# Fitting a minibinder to a FecR family protein

An exposed β-strand poses a chemical problem: its backbone needs hydrogen-bond partners in the right geometry, while the side chains around it make their own demands. On this target, a FecR family protein from Pedobacter aquatilis, aromatic and aliphatic groups lay among lysines and acidic residues, so a binder had to cover nonpolar surface without stranding charges away from water.

Target sequence: ITDTKQTDNTKINTLTTANGETAKVILPDGTKVWLNAASSISYPSSFAAAPRREVRLSGEAYFEAAHDNKHPFVVSSANQTVTVLGTQFDISAYHDDNTTKTTLLEGTVQVKTSLSQNSKTSRNAATLNTNPENSLTLNPGQQSSLTPAGILSAKEVKPELFIDWKEGYFAFDKEPLGSIMKRVGRWYDVEFIFDDPTIKEERFYGTLSRFDNLNKMLNAISKGSEVNFKIEGKVIRISR

Starting minibinder: HRKMEKVTLILQIMQEEVEDKKEELKERFGVRDDQFIVIEEDDGTAFLIARFERPEGDAKGQPMPSAREILKDFRAARQ

Backbone model:
């Protein structure tokens, strides 16, 4: 039997979640993916013809990648790629966020960026695992962050903070209100507009249930931050 | 003087836990009684809100409660 024929019977599947929606999918290799609200994942119908298991992500997903040392699992999102052999990790890559974050729960992850020419911090970061391509290797409990300017860095985190959405809550650890309200807005299908952008910088600690109605959550935030909410359909204005 | 760090803490807990948690926060972070806001809900839960300031790098400062600690308290109270 000869392998002379070209076969490309691979179709690209795309799964998209709306605001207020989550999904779970099992990829052709057995990899499990949980997709957060306002997210999209594209993957081939089969990985059999490819040397790597490549998928594309917009938004946020949690992965339990099937173990395969011979065929790396690769997630492309925004201006980064994440390569694993069999790990548990989260990627948050929303277009309206300032940073793309990769959080490693178990295994080892390599993160690379196509923006390496703009990363000046990587040249000075003696404790970061970087090279000329601006890449990092993460160990469990570490998180990478890629800025729009192309700065790729890593830090120690509590990984469970970054899969809070999968566990039914919003968790905040010194998180700016602007970031909080983006996450809340995606889940409740509302848009928050700040009358004064300095309000976005107020930082919060704590937790809120994703299962409360929106009005309960907004009342608590209002008391904690001395802001007012004006509900206009799906648009909510925030003022002092 | 040092730059002050503003802290806004929002905890969703059971109403029965509110007074004990307030005392814990007073001991850990020096929160004053007038810096708490409590919002009680019809389902037996409450929001405990604390807004206070501390010096950044304060020697008596302690790490803020992690989401894991808060979540465990919330789930245990709902059992």
């Amino acid at each position: 039997i000869t392998d002379t024929k070209q076969t490309d019977n691979t179709k690209i599947n795309t799964l998209t979640t709306a605001n207020g929606e989550t999904a779970k999918v099992i990829l052709p290799d057995g990899t499990k993916v949980w997709l957060n609200a306002a997210s999209s994942i594209s993957y081939p119908s089969s990985f059999a013809a490819a040397p790597r298991r490549e998928v594309r992500l917009s938004g946020e997903a949690y992965f339990e990648a099937a173990h395969d040392n011979k065929h790396p699992f690769v997630v492309s999102s925004a201006n980064q790629t994440v390569t694993v052999l069999g790990t548990q990790f989260d990627i948050s890559a929303y277009h309206d966020d300032n940073t793309t974050k990769t959080t490693l729960l178990e295994g080892t992850v390599q993160v690379k960026t196509s923006l390496s020419q703009n990363s000046k911090t990587s040249r000075n970061a003696a404790t970061l695992n970087t090279n000329p391509e601006n890449s990092l290797t993460l160990n469990p409990g570490q998180q990478s962050s890629l800025t729009p300017a192309g700065i790729l860095s890593a830090k120690e985190v509590k990984p469970e903070l970054f899969i809070d959405w999968k566990e039914g809550y919003f968790a905040f650890d010194k998180e700016p209100l602007g970031s909080i309200m983006k996450r809340v807005g995606r889940w409740y299908d509302v848009e928050f507009i700040f009358d004064d952008p300095t309000i976005k910088e107020e930082r919060f600690y704590g937790t809120l249930s994703r299962f409360d109605n929106l009005n309960k959550m907004l009342n608590a935030i209002s008391k904690g931050s001395e802001v007012n909410f004006k509900i206009e359909g799906k648009v909510i204005r925030i003022s002092r | 003087h040092r730059k002050m760090e503003k802290v806004t803490l929002i905890l969703q807990i059971m109403q029965e836990e509110v007074e004990d948690k307030k005392e814990e926060l007073k001991e850990r972070f020096g929160v004053r009684d007038d810096q708490f806001i409590v919002i009680e809900e019809d389902d037996g839960t409450a929001f405990l809100i604390a807004r206070f300031e501390r010096p950044e790098g304060d020697a008596k400062g302690q790490p803020m409660p992690s989401a894991r600690e808060i979540l465990k308290d919330f789930r245990a109270a709902r059992q």

All structures were computed, and each mutation's effect was inferred from the predicted interface rather than measured.

The 79-residue binder initially paired its first strand with the backbone of target Tyr205 and Thr207. Its second and third strands faced the target helix carrying Lys216 and Lys223, and its second helix reached target Leu161 and Tyr169. Each mutant was made from the parent sequence, meaning the best design up to that point. Below, residues numbered above 79 are the target's, and all others are the binder's.

## 1. p.Leu9Ile and p.Ile37Leu

Under p.Leu9Ile and p.Ile37Leu, predicted binding was essentially unaffected, and the parent sequence stayed. On the first strand, Leu9 had rested against target Tyr205, which Ile9 only grazed, although Leu11 gained contact with target Gly206. On the second strand, Leu37 met target Lys223 as its isomer had.

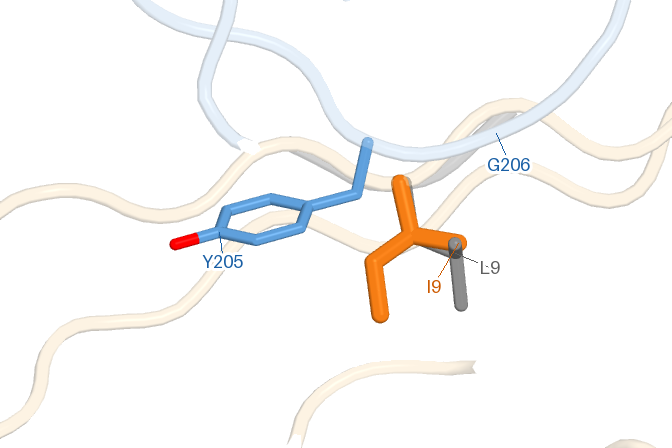
The p.Leu9Ile site, with the old side chain gray, the new one orange, and target Tyr205 and Gly206 blue. Only one of the repeated predictions is pictured each time, with dashes for its possible hydrogen bonds; a bond that most other predictions lack is treated as absent in the text.

## 2. p.Leu9Val, p.Ile37Asp and p.Arg51Tyr

Together, p.Leu9Val, p.Ile37Asp and p.Arg51Tyr made predicted binding weaker and were dropped. Third-strand Arg51 had hydrogen-bonded to the backbone of target Gly224 and leaned on Glu226; tyrosine did neither. The shorter Val9 scarcely reached Tyr205, while Asp37 stayed against Lys223. Either loosened site could have contributed.

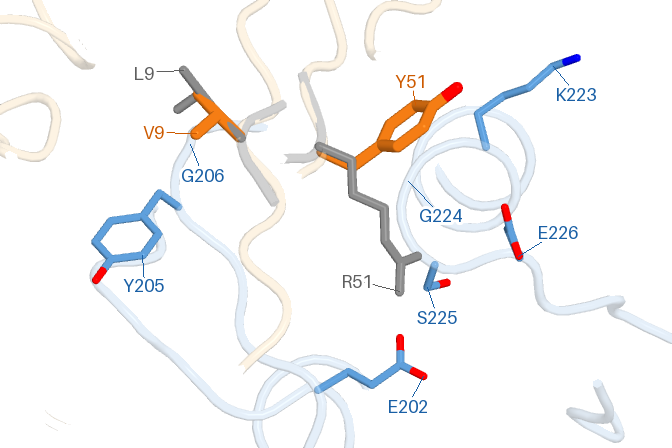
The p.Arg51Tyr and p.Leu9Val sites, with target Tyr205, Gly224 and Glu226.

## 3. p.Val7Ala, p.Leu9Asn and p.Phe47Glu

Modeled here were p.Val7Ala, p.Leu9Asn and p.Phe47Glu, which appeared to impair binding severely and were discarded. Val7 and Leu9 had covered target Tyr205, and third-strand Phe47 had nestled against Leu208, Lys216 and Ala220. The mutant could not be placed reliably, so its contacts were unknown. Stripping hydrophobic surface from both patches was a plausible cause.

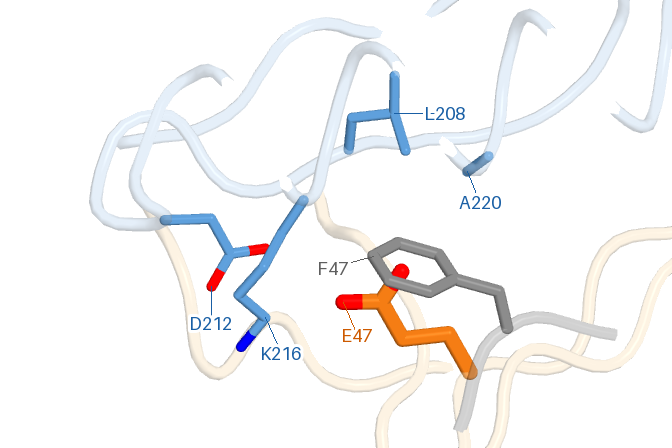
The p.Phe47Glu mutation overlaid on the parent sequence's pose, with target Leu208, Lys216 and Ala220.

## 4. p.Glu5Val and p.Ile39Tyr

Under p.Glu5Val and p.Ile39Tyr, predicted affinity went down, so neither was kept. First-strand Glu5 had formed a salt bridge with target Lys174, whereas valine found no lasting partner. Second-strand Tyr39 preserved isoleucine's contacts with Asn219 and Lys223, leaving the lost charge pair as the likelier explanation.

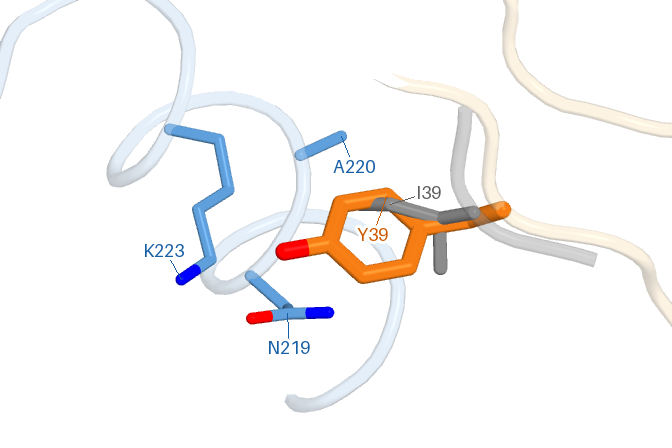
The p.Ile39Tyr site, with target Asn219, Ala220 and Lys223.

## 5. p.Ile39Asp and p.Leu71Val

What p.Ile39Asp and p.Leu71Val did to predicted binding was essentially nothing, and the parent sequence stood. Asp39 added a hydrogen bond to target Asn219 and a salt bridge to Lys223, while Val71, in the second helix, still met Tyr169. The new polar bonds may only have repaid the cost of taking water away from a carboxylate.

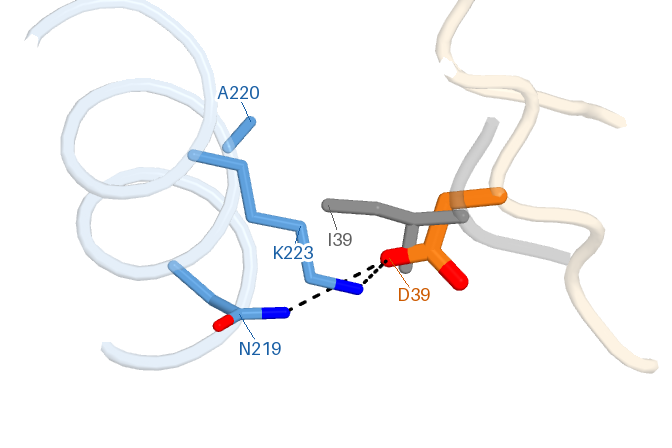
The p.Ile39Asp site, with target Asn219, Ala220 and Lys223.

## 6. p.Ile39Trp, p.Phe47Pro and p.Arg51His

Under p.Ile39Trp, p.Phe47Pro and p.Arg51His, modeled binding was worse, and the mutant was set aside. Pro47 lost phenylalanine's contacts and, lacking a backbone NH, may have disturbed its strand. His51 kept the hydrogen bond to target Gly224 but lost Glu226. Trp39 traded Asn219 for Ala220, while Ile49 moved from Ala220 to Lys223 and Gly224.

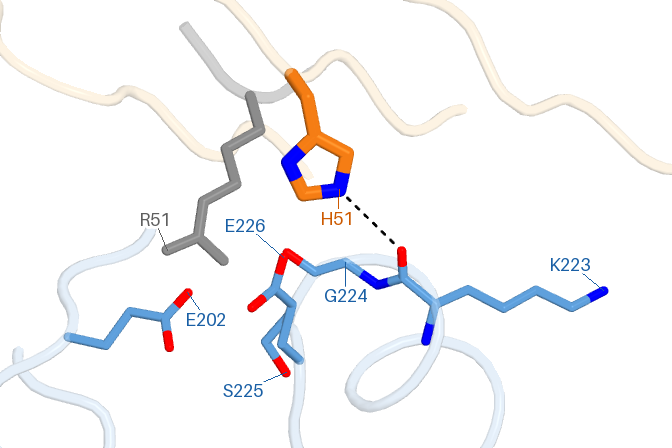
The p.Arg51His site, with target Lys223, Gly224 and Glu226.

## 7. p.Gln12Ile and p.Ile37Leu

Introducing p.Gln12Ile and p.Ile37Leu made predicted binding no different, so neither advanced. First-strand Gln12 had hydrogen-bonded to target Asp212 and the Ser209 backbone. Ile12 instead lay against Thr207 and Leu208 and paired its backbone with Thr207, perhaps an even exchange. Leu37 stayed on Lys223, and Ala67 lost contact with Leu161.

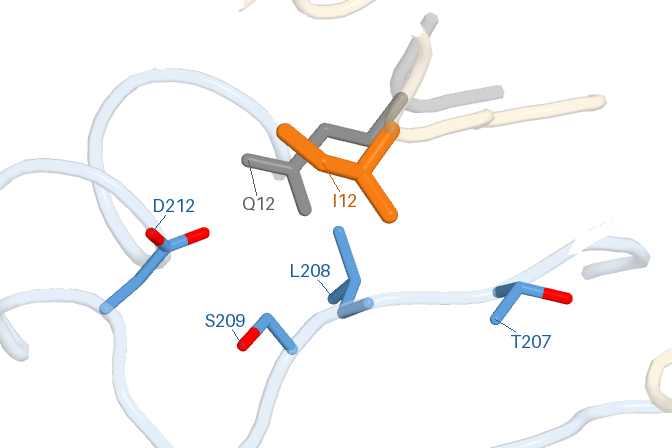
The p.Gln12Ile site, with target Thr207, Leu208, Ser209 and Asp212.

## 8. p.Glu5Ala and p.Glu56Leu

This model carried p.Glu5Ala and p.Glu56Leu, which appeared to impair binding and were dropped. Ala5 could not form the salt bridge to target Lys174. Loop residue Glu56 had brushed the same lysine, but Leu56 made no persistent contact. Removing both carboxylates probably left that positive charge less well compensated.

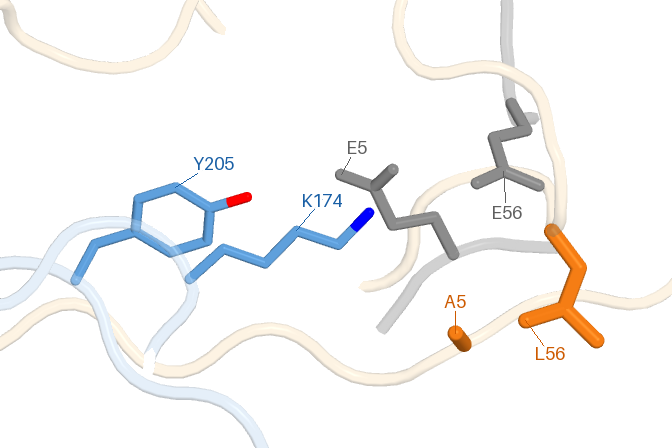
The p.Glu5Ala and p.Glu56Leu sites, with target Lys174 and Tyr205.

## 9. p.Glu5Gln and p.Glu41Gln

Under p.Glu5Gln and p.Glu41Gln, computed affinity fell, and the parent sequence remained. Gln5 only skimmed target Lys174 and Arg203, and second-strand Gln41 largely lost glutamate's contact with Lys216. Glutamine is about the size of glutamate but neutral, which suggested that charge mattered at one or both positions.

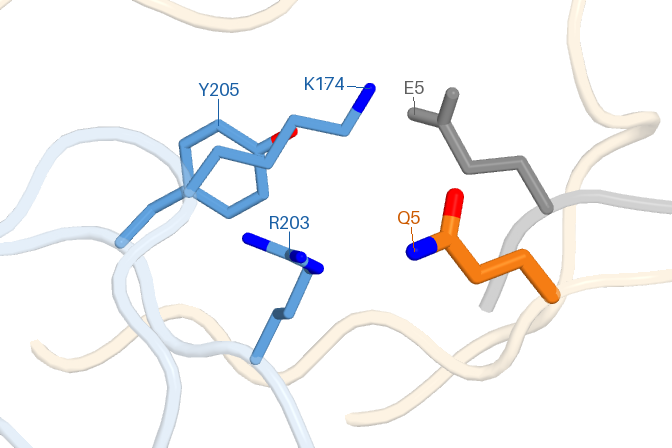
The p.Glu5Gln site, with target Lys174, Arg203 and Tyr205.

## 10. p.Arg51Lys and p.Gln62Asn

What p.Arg51Lys and p.Gln62Asn did to predicted binding was improve it, and this mutant became the parent sequence. Lys51 kept the hydrogen bond to the target Gly224 backbone, settled against that residue and formed a salt bridge with Glu226. Loop position 62 had no stable contact before or after, and Ala67 lost Leu161. The new charge pair was a plausible cause, though neither mutation was tested alone.

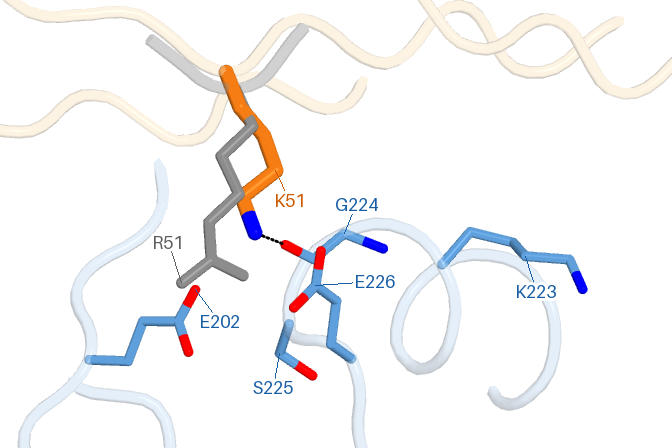
The p.Arg51Lys site, with target Lys223, Gly224 and Glu226.

## 11. p.Thr8Ile and p.Pro65Asp

Under p.Thr8Ile and p.Pro65Asp, predicted binding was better, and both were carried forward. First-strand Ile8 retained threonine's backbone pairing with target Tyr205 and contacts with Phe204 and Gly224, and also reached Glu202. Early in the second helix, Asp65 formed a salt bridge to Lys158, where proline had lacked a steady partner. Nearby, Asn62 hydrogen-bonded to Asp173, Pro63 met Tyr205 and Met64 met Asp173, suggesting that this whole segment sat more snugly.

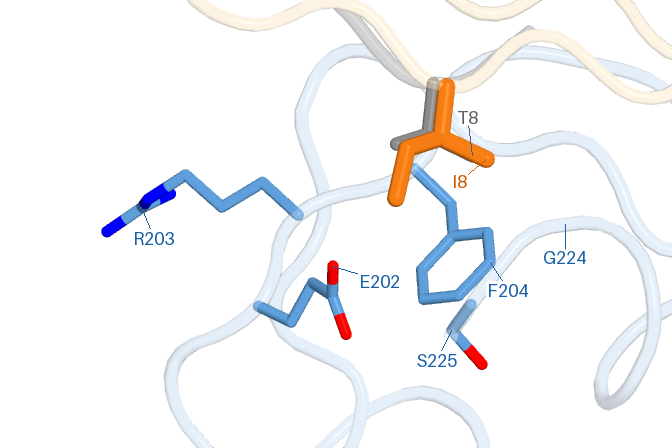
The p.Thr8Ile site, with target Glu202, Phe204 and Gly224.

## 12. p.Ile37Glu and p.Met64Leu

Combining p.Ile37Glu and p.Met64Leu made no appreciable difference to computed binding, leaving the parent sequence unchanged. Glu37 gained a salt bridge to target Lys223, as did Asp43 to Lys216. Branched Leu64, however, lost the flexible methionine's contacts with Leu161 and Phe172. Gains and losses may have canceled.

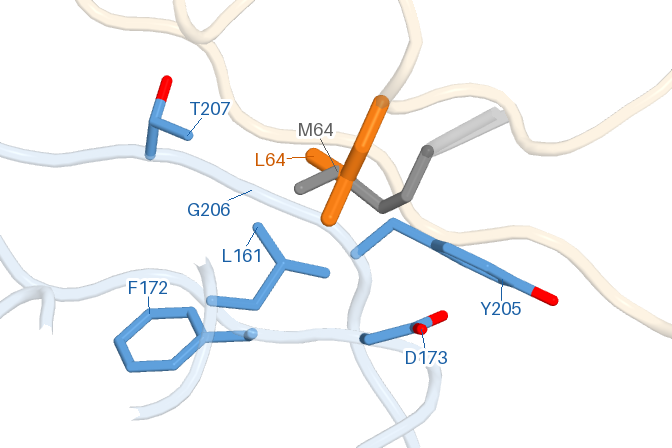
The p.Met64Leu site, with target Leu161, Phe172 and Asp173.

## 13. p.Ile8Val, p.Met64Leu and p.Glu69Ala

Modeled next were p.Ile8Val, p.Met64Leu and p.Glu69Ala, which appeared to leave binding unaffected; the mutant was not adopted. Val8 gave up target Glu202 but preserved the strand pairing, and Leu64 lost Phe172 and Tyr205. Helical position 69 never steadily engaged the target. Gains elsewhere, including Gln12 against Leu208 and Ala67 against Thr207, may have compensated.

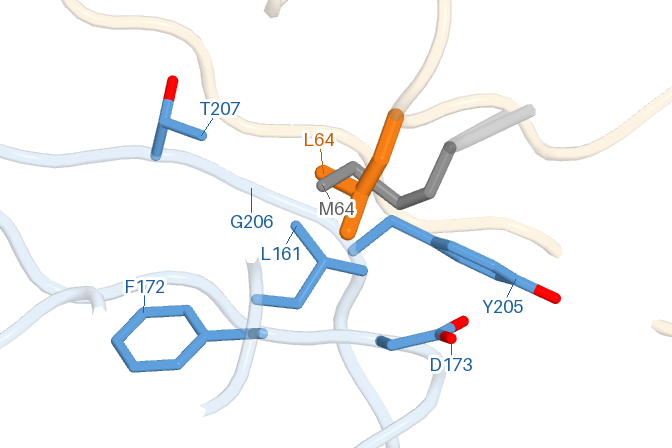
The p.Met64Leu site, with target Phe172, Tyr205 and Gly206.

## 14. p.Ile8Val, p.Ile37Glu and p.Ser66Ala

Under p.Ile8Val, p.Ile37Glu and p.Ser66Ala, predicted affinity went up, and all three entered the parent sequence. Val8 again lost target Glu202, Glu37 now only grazed Lys223, and neither Ser66 nor Ala66 held a target contact. Elsewhere, Ile39 gained Asn219 and Ala67 gained Gly206. These contacts did not clearly explain the result. Alanine might have steadied the second helix, but its effect was not isolated.

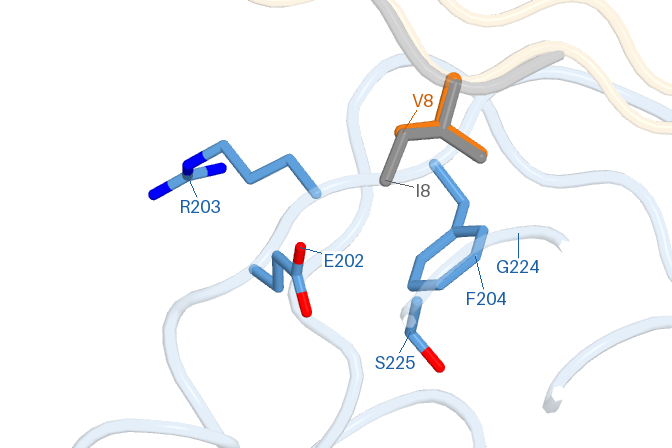
The p.Ile8Val site, with target Glu202, Phe204 and Gly224.

## 15. p.Glu41Phe and p.Met64Phe

Relative to the parent sequence, p.Glu41Phe and p.Met64Phe did essentially nothing to predicted binding and were not kept. Phe41 lay against target Lys216 but forfeited the salt bridge. Phe64 added Lys158 and Glu160 while losing Gly206; Ile10 also lost Ile221, and Arg68 lost Leu161 but no longer crowded the like-charged Lys158. Extra bulk seemingly just redistributed contacts.

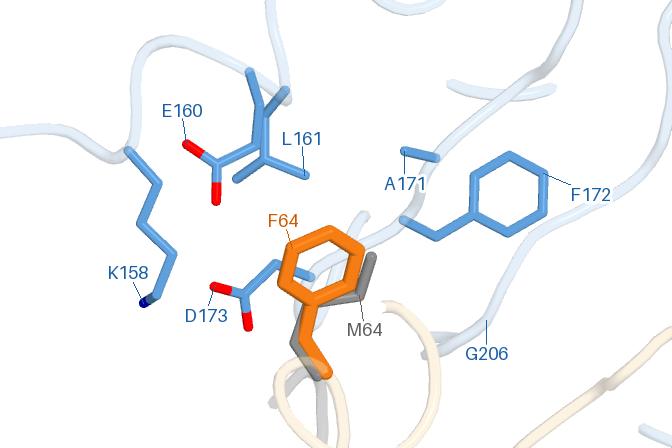
The p.Met64Phe site, with target Lys158, Glu160, Leu161 and Phe172.

## The resulting design and the target's preferences

Mutant 14 was the best overall, with far better predicted binding than the start. It carried p.Thr8Val, p.Ile37Glu, p.Arg51Lys, p.Gln62Asn, p.Pro65Asp and p.Ser66Ala.

Final sequence: HRKMEKVVLILQIMQEEVEDKKEELKERFGVRDDQFEVIEEDDGTAFLIAKFERPEGDAKGNPMDAAREILKDFRAARQ

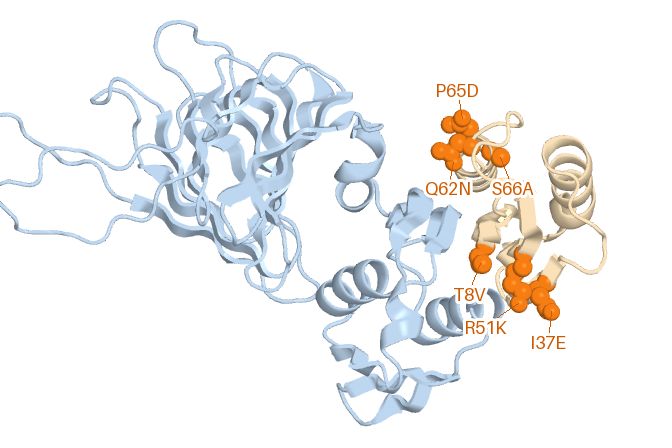
The final complex, with the target pale blue, the binder pale orange and side chains differing from the start as orange spheres.

The predictions favored a binder strand paired through positions 8 and 10 with target Tyr205 and Thr207, amid nonpolar side chains. Val7 and Leu9 covered Tyr205, Val8 and Ile10 met Phe204, and Phe47 and Ile49 rested on Ala220. From the helix, Met64 and Leu71 reached Phe172 and Tyr169, respectively.

Around this core, the favored design offered complementary charges: Glu5 for target Lys174, Lys51 for Glu226 and Asp65 for Lys158. Positions 12, 37 and 39 accepted polar or nonpolar residues in some combinations, and position 64 tolerated other large hydrophobic ones, but extra salt bridges to Lys223 brought no evident gain.

Because mutations always came in groups, individual roles remained inferences. Within that limit, the predictions argued against removing the negative charge at position 5, placing tyrosine or histidine at 51, thinning the hydrophobic cover at 7 and 9, or replacing Phe47 with an acid or proline.